Scientist: The target is a low molecular weight phosphatase family protein from unclassified Nesterenkonia: MADQFTILTICTGNICRSPAMERLLAHRLAAAGNIRVRGAGVFAHDGEEMKEPMRRRVADYGADAEGTAGRQVDAALIDEADLILTATREHRRELLRHAPDAGHRIFTLREAARLMRTLTPGTLEAADAGQLATDRLAALVPLLDEARVSGVSGGSDDDILDPYMMGEDAYDESFAQLRAPIEELTAVIGV

The starting binder is: GFTPEEREQLENLGEIVAIYERRKAKFRAAGDPVAEAADKELFLRIFREAMRKFIRTVEERLAQ

The predicted pose of the binder on its target:
Amino acid sequence: MADQFTILTICTGNICRSPAMERLLAHRLAAAGNIRVRGAGVFAHDGEEMKEPMRRRVADYGADAEGTAGRQVDAALIDEADLILTATREHRRELLRHAPDAGHRIFTLREAARLMRTLTPGTLEAADAGQLATDRLAALVPLLDEARVSGVSGGSDDDILDPYMMGEDAYDESFAQLRAPIEELTAVIGV
Amino acid sequence: GFTPEEREQLENLGEIVAIYERRKAKFRAAGDPVAEAADKELFLRIFREAMRKFIRTVEERLAQ
């Protein structure tokens, strides 16, 4: 079986932000094929399902909100992932403590979308040898890494609010913060 | 006493400690003191963030 393009989403507990990111990405990329999206946490609530307020928002979006279970990130998950999308800059820093050579493929979700907007129009098409979403994603990763090292910074605007135990308004804000960049990224990929 | 929201935040702090204790036991059983020390530092960052949220919630309520 040909290797797939794997996206790994990361937050702290893997019960709110990263499972929502996982399921929205999986939903938006479903038609593409050969893309696998997985979620994990840096300090996971092992085995716990996505929390109900976030499940509700994921379901309202039209994505599959059921069947998640909190999972601790490890070296194997990091090594398998072609692209890693974290909820915050601190999550990225934590991953780099254990996998310092992976930095070129680890971005906050909001950072990835922001960097993508800075690319010269047509750059992805020029770099893409094929028409497959997997080829476009594979080409996108080094372009995003180059854009980041060129000095483009978003600062705290790259962080997604942790809504856990913070009420419905926090869940609304957190969901909006993860939804928009997912829509932007997946639109560029052509799905 | 604390509000229901504040009690939930305190319960979350306790849950974070419980997760840390299970992870610590696992690292000790594996004989990996470097991983144990690194995990302690991660736990402290997470715990401090949760504590700051709790303190902010109480302060905002008392400012009303």

Colleague: All structures and outcomes here are computed rather than measured, with each change judged by a prediction model's score for the interface.

Scientist: The first step is I16→A/L42→F/F43→M. Binder I16, in helix 1, grazes target F43. In helix 2, L42 and the binder's own F43 pack against it, and L42 also meets target E94.

Colleague: Predicted binding is much weaker, with no reliable pose. Reshaping three neighbors of target F43 at once may spoil the fit around its ring.

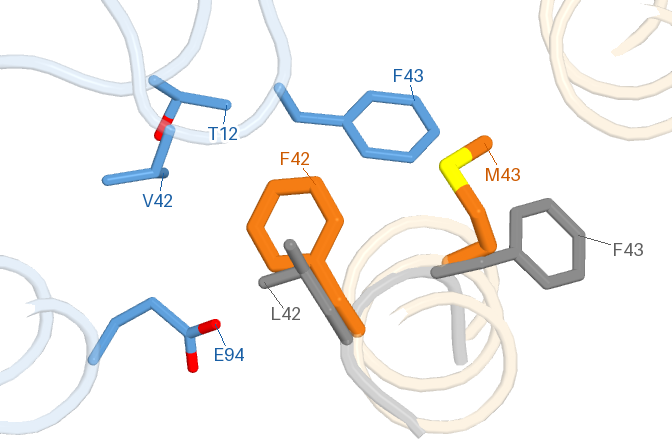
L42→F/F43→M overlaid near target F43 and E94, with old side chains gray, new ones orange and target residues blue. Dashes in these pictures mark polar contacts in a single prediction; the text counts only contacts that most of the models share.

Scientist: What about E8→L/N12→V/R23→V/I46→Y? In helix 1, E8 contacts target M165, N12 contacts Y164, and R23 lies on F43 and hydrogen-bonds to Q72. In helix 2, I46 meets target T12 and F43.

Colleague: It is far inferior by the score and cannot be placed confidently. Valine cannot make arginine's hydrogen bond, and tyrosine may crowd position 46.

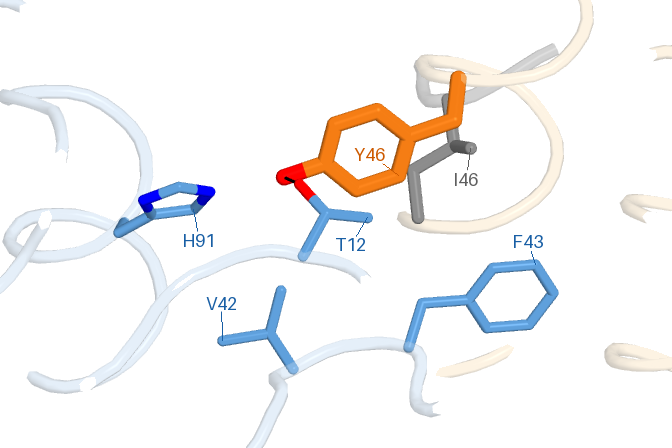
I46→Y beside target T12, V42 and F43.

Scientist: And E5→T/G14→A/E41→A/R48→A, across both helices? Only E5 reaches the target, brushing M165.

Colleague: This is predicted to be beneficial and becomes the reference. None of the new residues touches the target steadily, so contacts don't explain the gain. Alanine may stabilize the helices, especially in place of glycine.

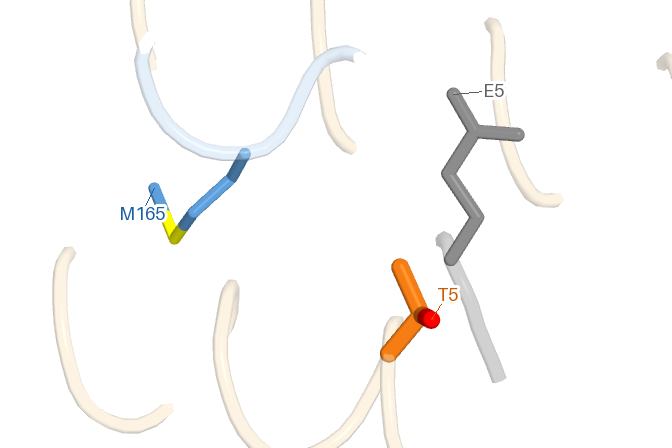
E5→T near target M165.

Scientist: Next is E8→Q/E15→P/D39→L. E8 rests on target M165, E15 in helix 1 lies near target E48, and D39 in helix 2 skims target F43.

Colleague: It is superior by the score, giving a new reference. Q8 loses its contact and P15 only grazes target H45, but L39 and I16 now pack on target F43. Binder R22 gains a salt bridge to D46, and R23 shifts to bond with the A44 backbone. Less repulsion from E48 and more nonpolar cover for F43 may outweigh proline's usual cost to a helix.

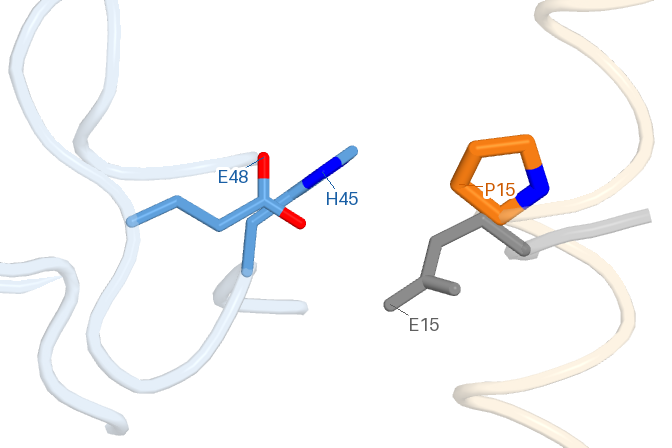
E15→P beside target H45 and E48.

Scientist: How does N12→D/A50→G fare? Both residues now pack on target M165, from opposite helices.

Colleague: Predicted binding is stronger, and both substitutions carry forward. D12 hydrogen-bonds through its backbone to target Y164 and packs on Y164 and M165. G50 only brushes M165, while binder L13 now lies against it. The smaller residue may let this loop settle closer, though neither substitution is tested alone.

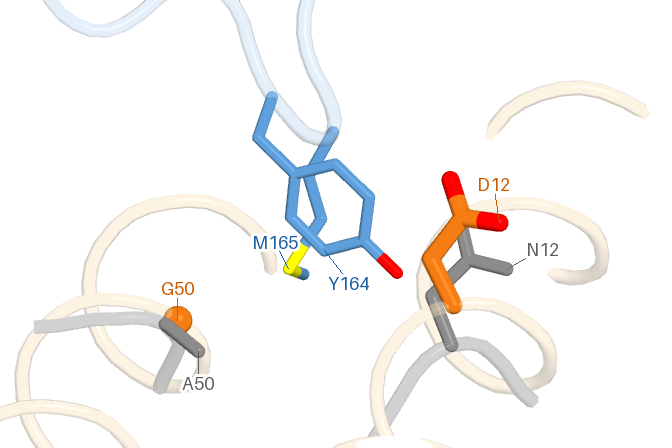
N12→D/A50→G beside target Y164 and M165.

Scientist: Consider L13→M/P15→Y/A38→N/F43→V. L13 packs on target M165, P15 grazes H45 and Y164, A38 in helix 2 has no stable contact, and binder F43 meets target F43.

Colleague: The set is predicted to be strongly deleterious. Y15 packs on target H45 and bonds to E48, and V43 still meets F43, but M13 leaves M165 and D12 loses its Y164 bond. The new contacts apparently cannot repay a looser hold on that loop.

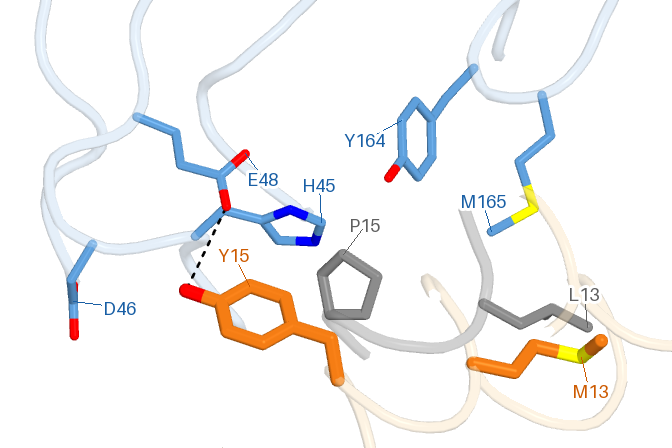
P15→Y/L13→M near target H45, E48, Y164 and M165.

Scientist: What of Q9→W/I19→V/F54→L? In helix 1, Q9 packs on target M165 and bonds to its backbone, while I19 contacts F43 and H45. F54, in helix 2, brushes M165.

Colleague: Predicted binding is weaker. W9 packs on target M165 and M166 without the hydrogen bond, while V19 and L54 keep the same partners. The missing bond or the smaller side chains could be responsible.

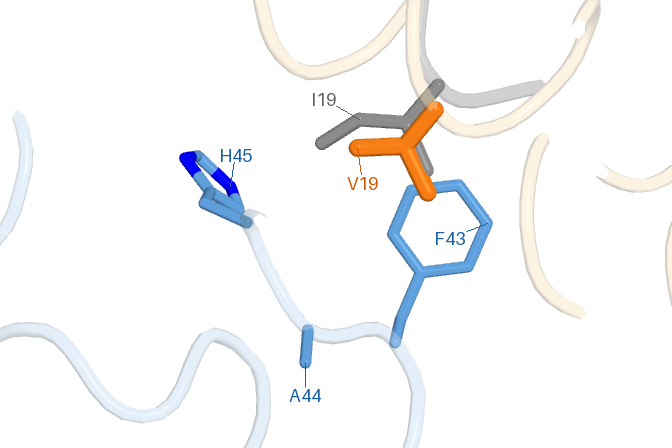
I19→V beside target F43, A44 and H45.

Scientist: Then R22→H/F43→R/E49→S/F54→Y? Binder F43 packs on target F43, R22 and F54 now lightly touch D46 and M165 respectively, and E49 in helix 2 has no lasting partner.

Colleague: By the score it is far inferior, with no dependable pose. Arginine plausibly suits the nonpolar cluster around target F43 poorly.

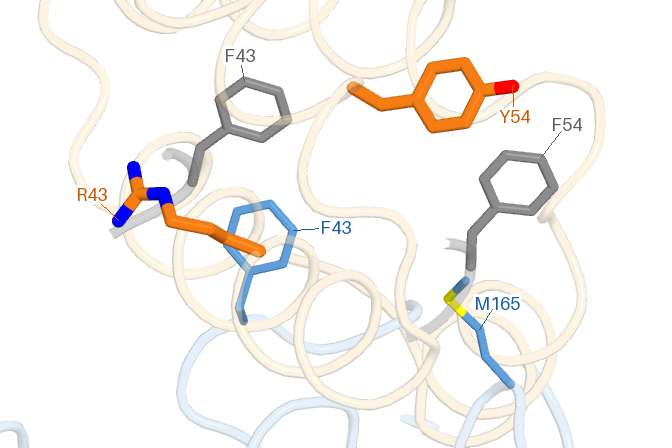
F43→R/F54→Y overlaid near target F43 and M165.

Scientist: Take Q9→E/D12→N/L13→Y/R45→L. The first three hold the target's Y164–M165 loop, and R45 in helix 2 forms salt bridges with target E90 and E94.

Colleague: Predicted binding is much weaker, and the placement is uncertain. Leucine cannot pair with those glutamates, and the loop contacts change too, so two anchors may suffer together.

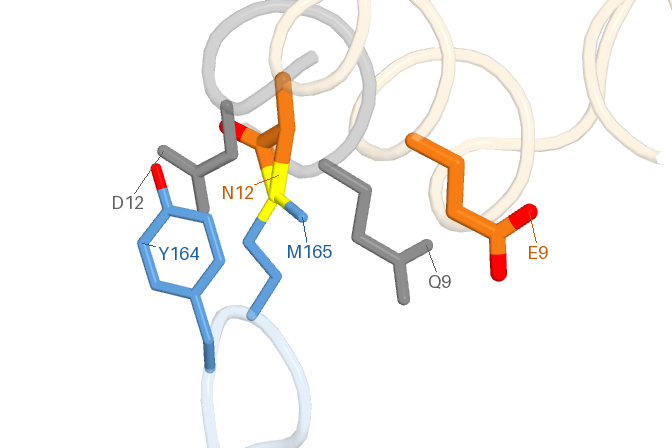
D12→N/Q9→E beside target Y164 and M165.

Scientist: And D12→I/R23→H? D12 contacts target Y164 and M165, while R23 bonds to the A44 backbone, D46 and Q72.

Colleague: The pair is predicted to be highly deleterious, leaving no trustworthy pose. Histidine, shorter and mostly uncharged, probably cannot sustain arginine's network, though I12 may share the blame.

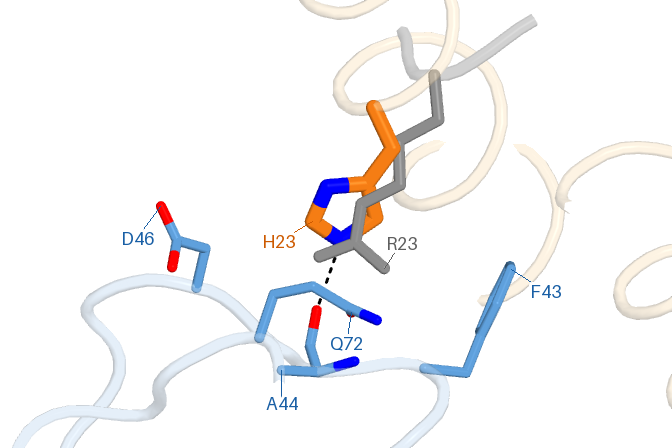
R23→H near target A44, D46 and Q72.

Scientist: What about F43→M/R45→M/F54→I, all in helix 2? These contact target F43, the E90/E94 pair and, lightly, M165, respectively.

Colleague: It is far inferior by the score. The binder moves, with M43 brushing target L124 and M45 against R117. Losing both the aromatic contact and the salt bridges may release it from its site.

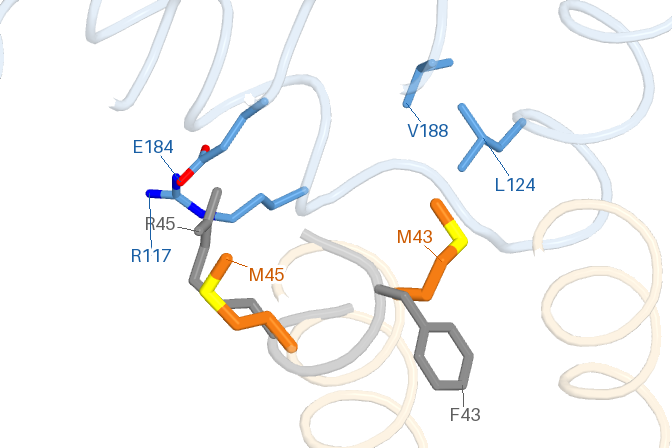
R45→M/F43→M near target R117 and L124, with the old binder laid onto the new pose.

Scientist: How about L13→F/I16→V/R45→I? L13 packs on target M165 and I16 on F43, while R45 pairs with E90 and E94.

Colleague: Predicted binding is weaker. F13 and V16 keep their partners, but I45 has none, making the lost salt bridges the likeliest cause.

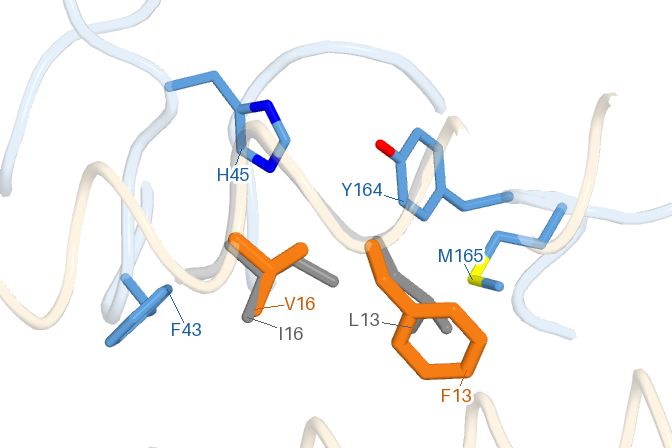
I16→V/L13→F near target F43 and M165.

Scientist: Now D12→E/P15→H/Y20→Q/R22→Q, all in helix 1. D12 holds target Y164 and M165. P15 skims H45 and Y164, Y20 skims F43, and R22 skims D46.

Colleague: This is predicted to be strongly deleterious. E12 bonds to target H45 instead of Y164, and H15 packs on H45 and bonds to E48. Yet binder L13 and L39 lose their packing, and K53 loses its bond to the target D162 backbone. The longer side chains may push the binder out of its close fit.

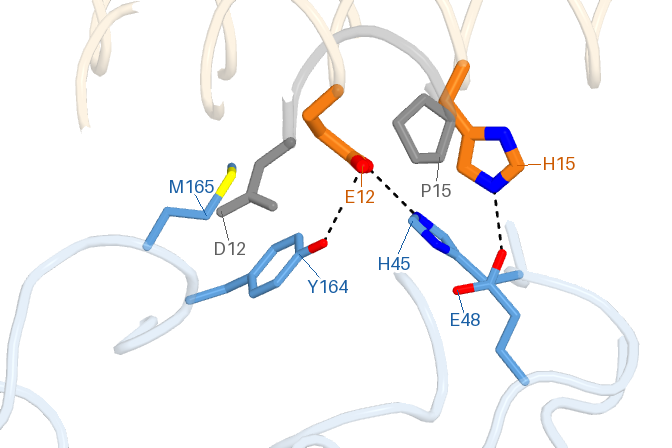
D12→E/P15→H near target H45, E48 and Y164.

Scientist: And Q9→R/D12→Y/K53→I? Q9 bonds to target M165 and D12 to Y164. K53, in helix 2, bonds to the D162 and Y164 backbones, forms a salt bridge with D162 and lies on M166.

Colleague: Predicted binding is far weaker. R9 meets target M166 and Y12 bonds to D162, but I53 loses contact. L13 and L39 lose their packing, and R45 its bridge to E90. Isoleucine cannot supply lysine's bonds, and the disruption seems to spread.

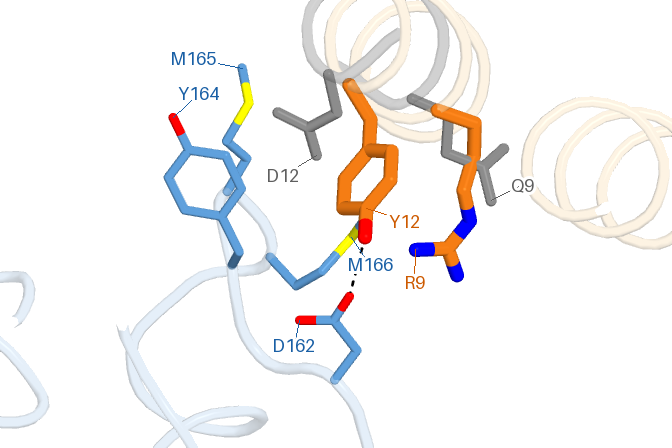
D12→Y/Q9→R near target D162, Y164 and M166, with the old binder laid onto the new pose.

Scientist: What does Q9→I/Y20→L/A38→Y do? Q9 bonds to the target M165 backbone, Y20 grazes F43, and A38 has no steady contact.

Colleague: It is much inferior by the score, without a convincing pose. Isoleucine's side chain cannot hydrogen-bond, and tyrosine may be too bulky at 38.

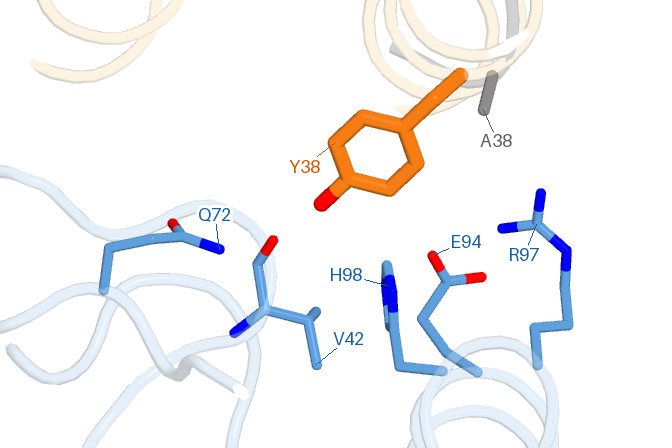
A38→Y overlaid near target E94, R97 and H98.

Scientist: And D12→K/I19→L/L39→Y/F43→A? D12 sits on target Y164 and M165. The other three surround target F43, with I19 also meeting H45.

Colleague: The predicted effect is severely deleterious, and no clear pose emerges. Alanine removes a ring from the nonpolar cluster while lysine reverses the charge at 12, so both regions may suffer.

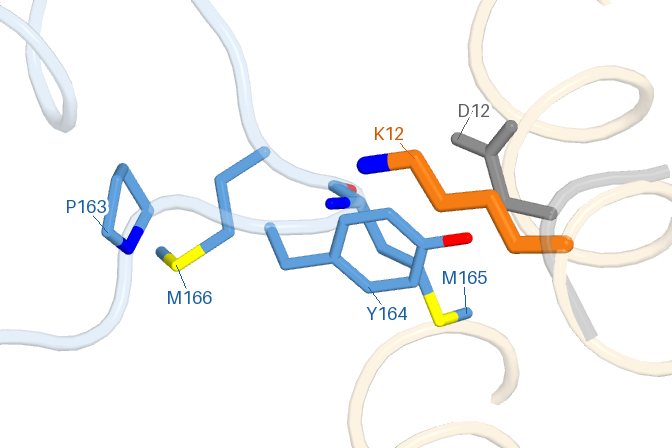
D12→K overlaid near target Y164 and M165.

Scientist: Which design is best overall?

Colleague: The reference from step five, carrying E5→T/E8→Q/N12→D/G14→A/E15→P/D39→L/E41→A/R48→A/A50→G. It is far superior to the start by the score, with a confidently predicted interface: GFTPTERQQLEDLAPIVAIYERRKAKFRAAGDPVAEAALKALFLRIFAEGMRKFIRTVEERLAQ

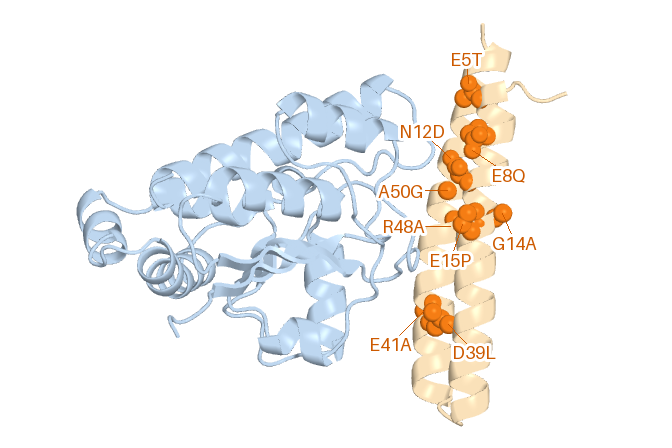
The final complex, with the target pale blue, the binder pale orange and side chains that differ from the start as orange spheres.

Scientist: What does this target want from a binder?

Colleague: The predictions favor a nonpolar cradle for target F43, made of binder I16, I19, L39, L42, F43 and I46. At the target's D162–M166 loop, they favor hydrogen-bonding glutamine at 9, compact aspartate at 12, leucine at 13 and lysine at 53. Long, positive side chains suit the acidic edges, with R23 at target D46 and Q72, and R45 at E90 and E94.

They disfavor replacing binder F43, removing those positive charges, or lengthening 12 and 15, even when new contacts appear. An acid near target E48 also seems best avoided. Since substitutions always come in groups, each single-position preference remains an inference.